# Swap by swap: a minibinder for Giardia ADP-ribosylation factor-like protein 2b

The target was ADP-ribosylation factor-like protein 2b from Giardia.

Target sequence: MGFLSVLRAIKASENEARVLVVGLDCSGKTTIVSSLLGKPLTEIAPTLGFKISTWRPQNTSMAVALWDVGGQQTIRTYWRNYFSSTDALIWVVDSTDRRRMDTCRKALSEVLHAERLQGCPVMILCNKQDIPSALSVEEISAAITLDALCSNRKWAVLPCSAMSRQGLDEAFSWLLSELLIDSGNAREDDNLETAIW

Starting binder: SEEEKETFEEIIELLKEDPSSLASDELEFFYMAYLEAKKEGKEKPLEEAEKEMKKTLEKFLKRKGKDPSKAEKALKYLFSQ

The predicted pose of the binder on its target:
């Protein structure tokens, strides 16, 4: 049994979902995770690689490993290493960053075209909605062409503010409900990972 | 060496005793990056993955009150396989 299989077996006894949290740098990925977990927001540092945090929602035995992955270009080349073990994707958008919406669309398109993520649920979080100049969810959806990018999978686009906590409970309730559905179906893909090299 | 193998197996048991630890998840990520870099023959990504695995194990061992220098011994065994 190889080392990779041993690591995966260690986690096999846990009812744990793996969720990638991705988006362009400075979109607020780490702030969203910290706000969800009730951590002080003044202690957040930029993510230089990735950081894993465990969310344990009430009223379920499922734990959610939130993989907060850095958005710099060199880090993006390693995102594919997680795609086979990913149960859901969260894409975080800075709703105030009007100038980078096209960059956001291109980066999201590249991620969603990964073969190993086909069928994976996607939650788009339009962060920073507490700021008056923020684009609406509808404006962001049009600018990024989310209907076209996400039409072949379960998806949602939802407003939030990590700073005020607005919208986080609703967003993560949607995500949890999708993870519980997929946990009944998702285990069949584990055997395909041995073919990824 | 036998000592490196024993150190590696000791670390595996420590990981098994704490399955909720994030160290196993971090090691999975970096080991997949290591295997990909090795397959492609890319020296710099290979060295980066090895460094990150060492850091992850050292942090885990320190948290468990164990000697962090055991990380390098265990990885020497792993990478010789």

Every structure and binding effect described here was inferred by computation, and none was measured.

## Step 1: S20Y + D25W + M32N

With S20Y + D25W + M32N present, the binder's hold on the target was predicted to loosen. Binder D25 had formed salt bridges with target K11 and R18, M32 had rested against target L4 and N81, and S20 had only grazed the surface. The variant could not be placed reliably, so lost charge pairing and packing were only plausible causes.

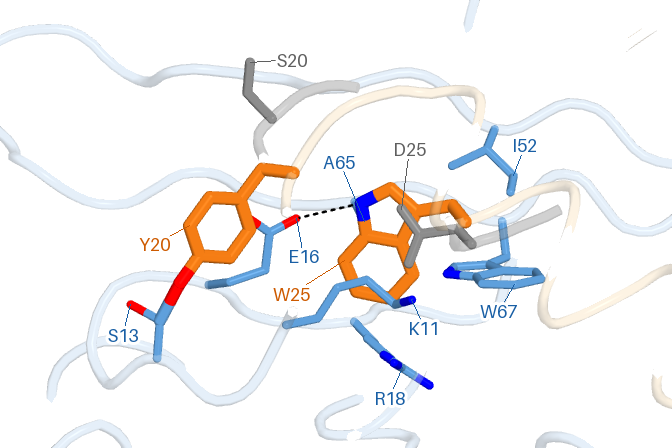
D25W and S20Y near target K11, R18 and W67, with old side chains gray, new ones orange and target residues blue. Dashes in these pictures mark polar contacts in a single prediction; the discussion ignores those that don't recur across predictions.

## Step 2: P19E + L22W + E36W

Taken as a set, P19E + L22W + E36W appeared to disfavor modelled binding strongly. Binder P19 had made a backbone hydrogen bond to target K11, L22 had touched target I52, and E36 had paired with target R80. No trustworthy complex emerged. Removing the proline may have slackened its loop, but the other swaps could equally have been responsible.

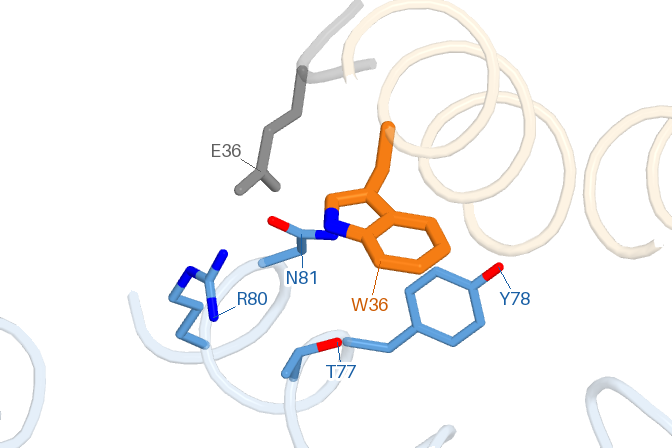
E36W beside target Y78, R80 and N81.

## Step 3: S24I + D25Y

For the binder carrying S24I + D25Y, predicted association was on par with the incumbent, the starting design, which stayed. Binder I24 added contact with target L7. Y25 gave up the aspartate's salt bridges, lay across target K11, I52, A65 and W67, and hydrogen-bonded to target E16. The gains and losses may simply have cancelled.

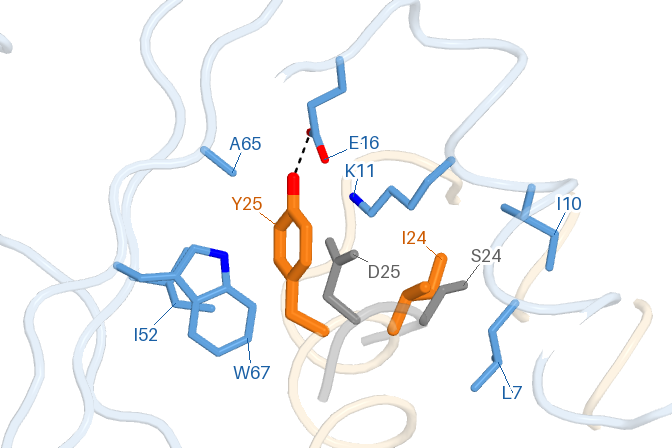
D25Y and S24I with target L7, K11, E16 and W67.

## Step 4: S24I + E26H

Provided S24I + E26H was present, the binder's hold was expected to tighten, and this design became the incumbent. Binder I24 reached L7 and I10 on the target's N-terminal helix, where serine had met only K11. Binder H26 touched target I52 as well as F50, and F29 gained a backbone hydrogen bond to target Y82. Both new side chains probably suited this nonpolar surface better than a hydroxyl and a carboxylate had.

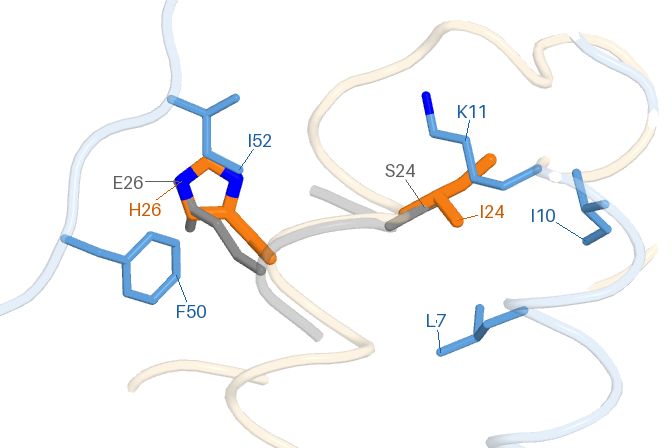
E26H and S24I with target L7, I10, F50 and I52.

## Step 5: S20R + D25Y + H26E

Together, S20R + D25Y + H26E appeared to weaken predicted binding. Binder R20 formed a salt bridge with target E14 but approached the like-charged R56, while Y25 sat much as in step 3. Glutamate at binder position 26 exchanged target F50 and I52 for I44. This was the step 3 sequence plus S20R, so giving up the histidine may have been enough to explain the decline.

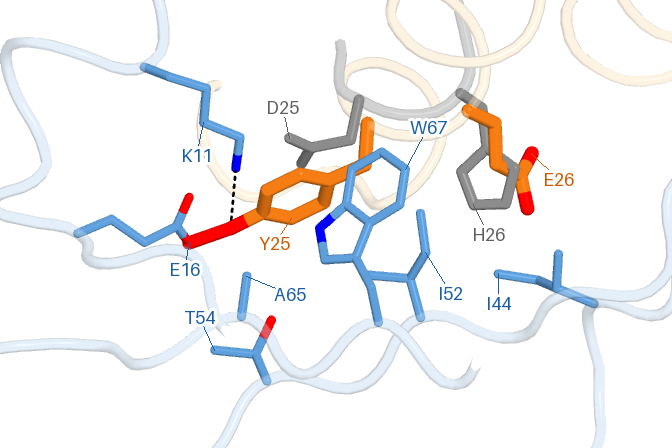
D25Y and H26E among target E16, I44, I52 and W67.

## Step 6: P19Q + L78Y

With P19Q + L78Y, computed association was heavily disfavored relative to the incumbent. Binder P19 had engaged target K11 and E14, and binder L78 had leaned on target F3, further along the same helix. Either site could have been disturbed, but the variant's placement was too uncertain to tell.

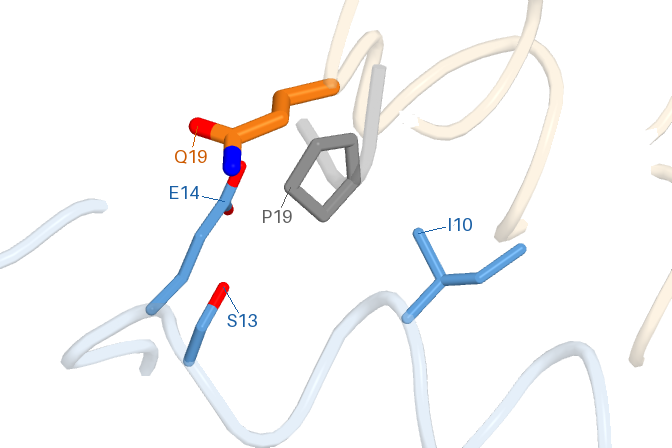
P19Q near target I10, S13 and E14.

## Step 7: S20D + F29I

Once S20D + F29I was in place, the binder's grip was predicted to weaken. Binder D20 found no lasting partner. I29 still touched target F50, W67 and Y82, but the backbone hydrogen bond to Y82 disappeared, and binder H26 and F30 both left target F50. The branched side chain probably filled this aromatic site less well than a flat ring, and new contacts elsewhere did not compensate.

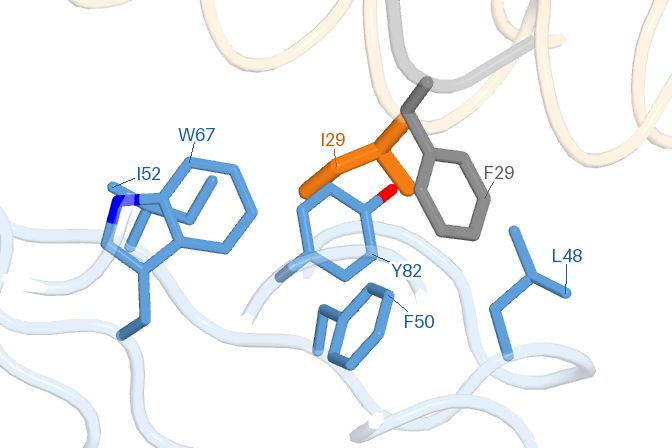
F29I against target F50, W67 and Y82.

## Step 8: E28Y + L78V

Taken as a pair, E28Y + L78V appeared to disfavor computed binding. Binder E28 had formed salt bridges with target R8 and R18. Tyrosine offered a hydrogen bond to R8 and packing against target L4 and L7, probably a poor exchange beside such concentrated positive charge. Binder V78 kept the leucine's contact with target F3.

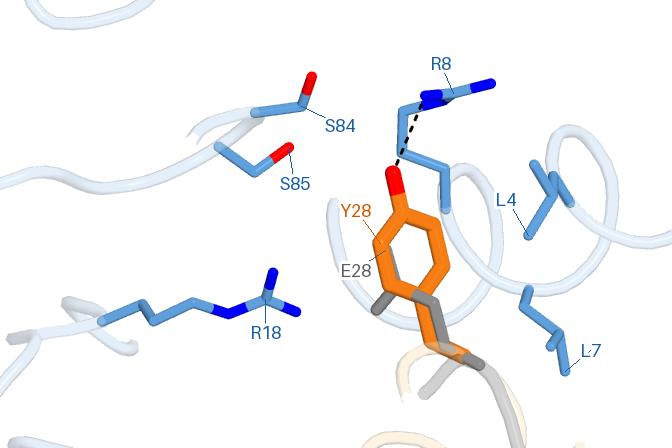
E28Y with target L4, L7, R8 and R18.

## Step 9: S21Q + F29S + L78M

For the binder carrying S21Q + F29S + L78M, predicted association fell far below the incumbent's. Binder S21 had made a backbone hydrogen bond to target K11, and L78 had touched target F3. No dependable binding geometry was found. The likeliest cause was serine at binder position 29, too small and polar to cover target F50, W67 and Y82.

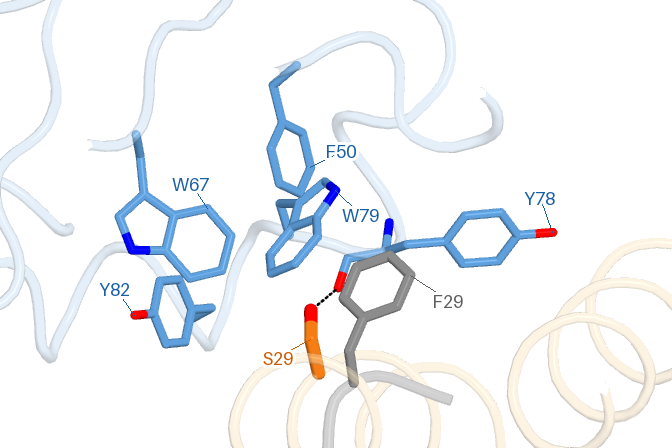
F29S amid target F50, W67, Y78 and Y82.

## Step 10: L22H + D25Y

With L22H + D25Y present, the binder's hold was predicted to tighten, and both swaps were carried forward. Binder L22 had merely touched target I52, whereas histidine hydrogen-bonded to the I52 backbone and to target T54, and also contacted S53. Binder Y25 spread over target K11, R18, I52, A65 and W67, replacing a like-charge approach to target E16 with a hydrogen bond. Since D25Y had brought no net gain in steps 3 and 5, the histidine's reach to the target strand, alone or with the tyrosine, probably mattered.

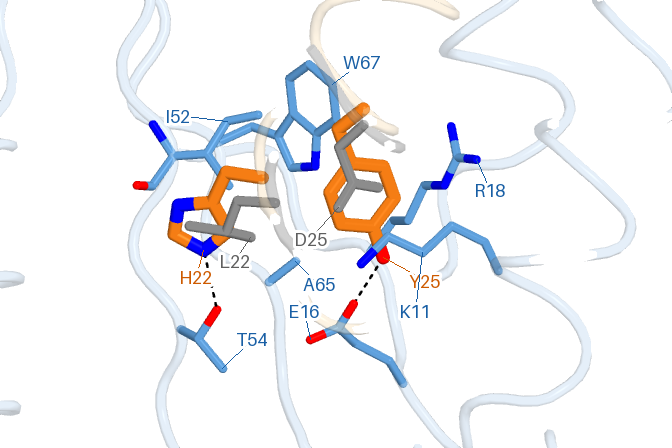
D25Y and L22H with target E16, I52, T54 and W67.

## Step 11: F29D + E52R

In combination, F29D + E52R appeared to disfavor predicted binding severely. Binder F29 had contacted target L48, F50, Y78 and Y82, while aspartate met only W67 and Y82. Binder R52 lost the glutamate's contact with target T47, and packing by binder L27, E28 and M32 thinned. Stripping water from a carboxylate among aromatic rings was probably the larger cost.

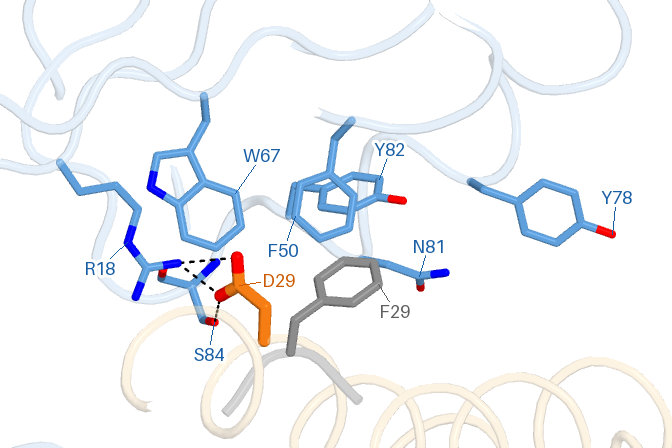
F29D among target F50, W67, Y78 and Y82.

## Step 12: H22S + Y25S

For the H22S + Y25S binder, modelled association was strongly disfavored relative to the incumbent. Binder S22 only brushed target I52 and T54, and S25 kept just I52 from the tyrosine's broad footprint. Serine can hydrogen-bond, but it was apparently too short to reach the same partners. A new bond from binder S20 to target R56 did not rescue the design.

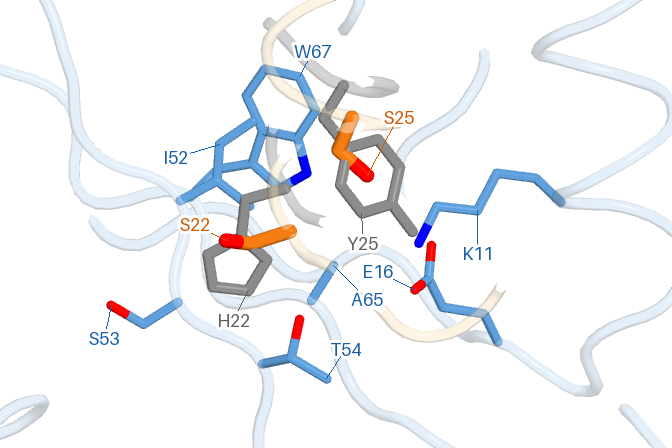
Y25S and H22S facing target E16, I52, T54 and W67.

## Step 13: P19E + E36Y + L78F

With P19E + E36Y + L78F in place, the binder's hold was expected to loosen sharply. Binder E36 had by now only skimmed target Y78, so the proline beside target K11 and E14 and the leucine on target F3 seemed to have more to lose. Without a credible pose for the variant, that remained a guess.

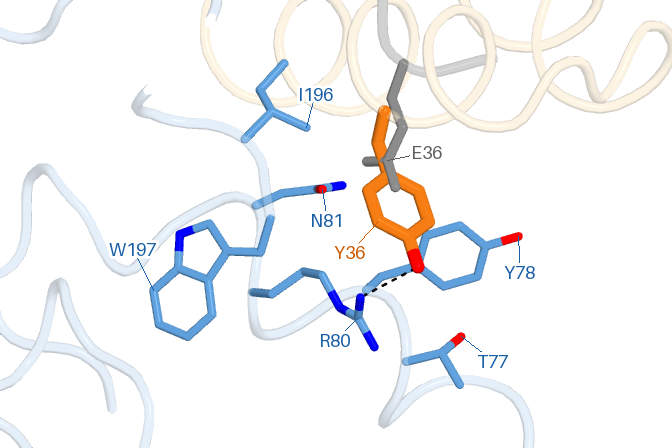
E36Y near target Y78, R80 and W197.

## Step 14: E28R + E48N

Taken together, E28R + E48N appeared highly unfavorable to computed binding. Binder E48 had hardly met target L48, but E28 had paired with target R8 and R18. An arginine there would probably have repelled both, although no reliable complex was available to show it.

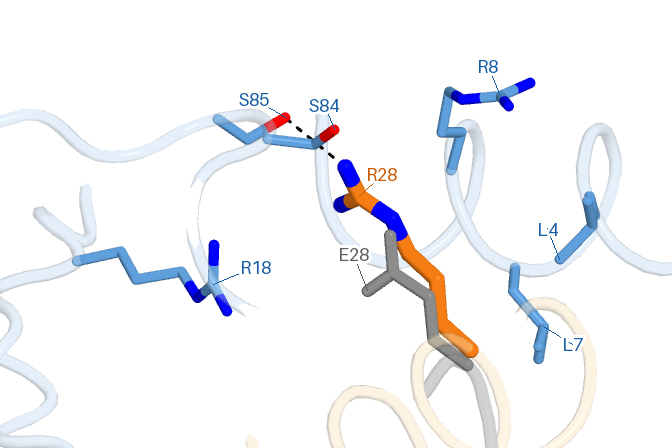
E28R beside target L4, R8 and R18.

## Step 15: I11V + P45E + K70L

For the binder carrying I11V + P45E + K70L, predicted association was favored over the incumbent, and all three swaps were kept. The contacts did not explain this. Binder positions 11 and 70 had no persistent target partner before or after, and position 45 still only grazed target Y78. An effect on the binder's own fold was conceivable.

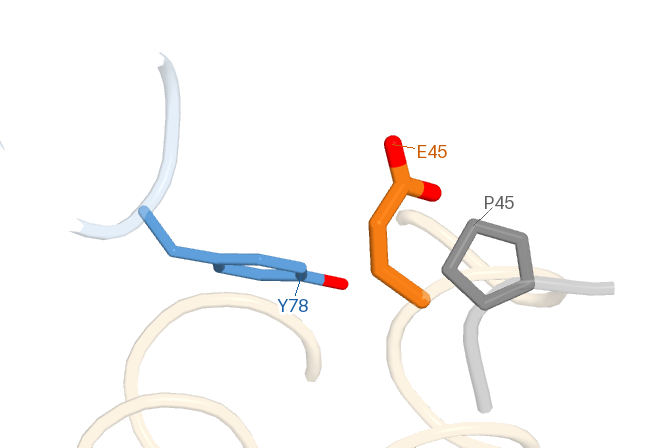
P45E near target Y78.

## Step 16: S20K + H22L + Y25D

Given S20K + H22L + Y25D, the binder's grip was predicted to weaken greatly. Binder L22 could not make the histidine's hydrogen bonds to target I52 and T54. D25 recovered salt bridges with target K11 and R18 but lost most of the ring's packing and again approached target E16. Binder K20 added another like-charge encounter, with target R56, which may have compounded the reversal of step 10.

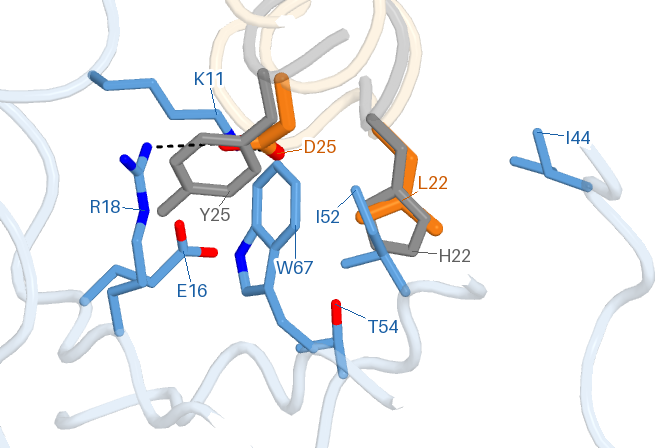
Y25D and H22L with target K11, E16, R18, I52 and T54.

## Step 17: F8L + Y25D

As a pair, F8L + Y25D appeared to disfavor modelled binding. Binder F8 had rested on target F3, while leucine touched target W197 instead. Binder D25 again traded broad packing and the bond to target E16 for salt bridges. The decline was milder than in step 16, consistent with a benefit from keeping binder H22, though the accompanying swaps differed too.

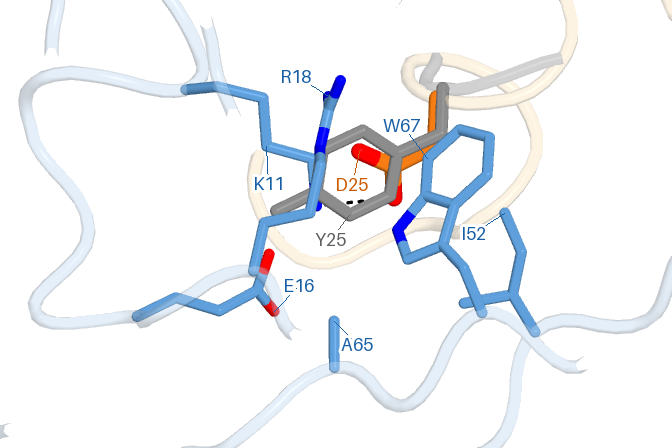
Y25D among target K11, E16, R18 and W67.

## Step 18: H22K + A33F

With H22K + A33F, computed association was disfavored relative to the incumbent. Binder K22 kept the hydrogen bond to the target I52 backbone but lost the one to T54, along with the ring's packing. Binder F33 retained target Y78 and exchanged Y82 for L48, while binder H26 and L27 lost target I52 and L7, respectively. A flexible lysine probably replaced histidine only in part, and the bulk at position 33 may have nudged the binder's helix.

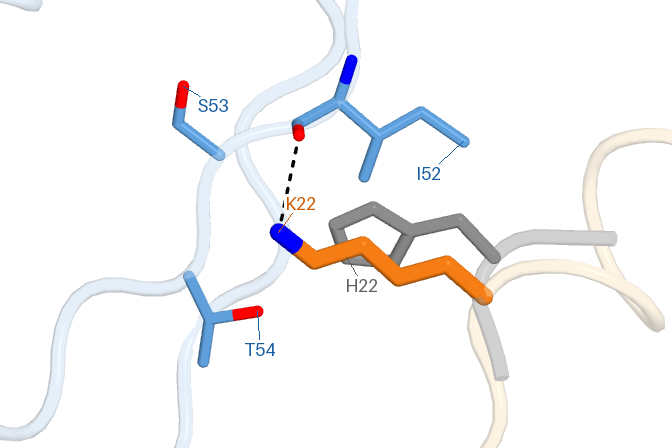
H22K alongside target I52, S53 and T54.

## The final design: I11V + L22H + S24I + D25Y + E26H + P45E + K70L

The best design was the incumbent from step 15, which also carried the swaps of steps 4 and 10. It was predicted to bind far better than the start, with a confidently modelled interface.

Final binder: SEEEKETFEEVIELLKEDPSSHAIYHLEFFYMAYLEAKKEGKEKELEEAEKEMKKTLEKFLKRKGKDPSLAEKALKYLFSQ

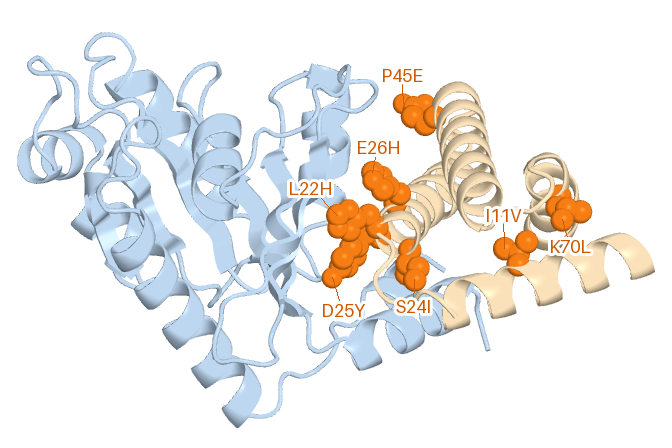
The whole final complex, with the target pale blue, the binder pale orange and side chains that differ from the start as orange spheres.

## What this target wants from a binder

Because swaps always came in groups, the preference at each position was an inference. The predictions favored an interface carried by the binder's second helix, with phenylalanine at position 29 against target F50, W67, Y78 and Y82. They favored histidine at 22, hydrogen-bonding to the target strand at I52 and T54, together with tyrosine at 25, covering target I52, A65 and W67 and bonding to E16. An acid at binder position 28 suited target R8 and R18, isoleucine at 24 suited target L7 and I10, and histidine at 26 suited target F50 and I52.

The favored models also covered the nonpolar face of the target's N-terminal helix with binder F8, I12, L27, Y31, M32 and L78, and kept binder P19 beside target K11 and E14. The predictions went against designs that put small, branched or charged residues at binder position 29, removed the acid at 28, gave up the rings at 22 and 25, or replaced P19, S20 or L78.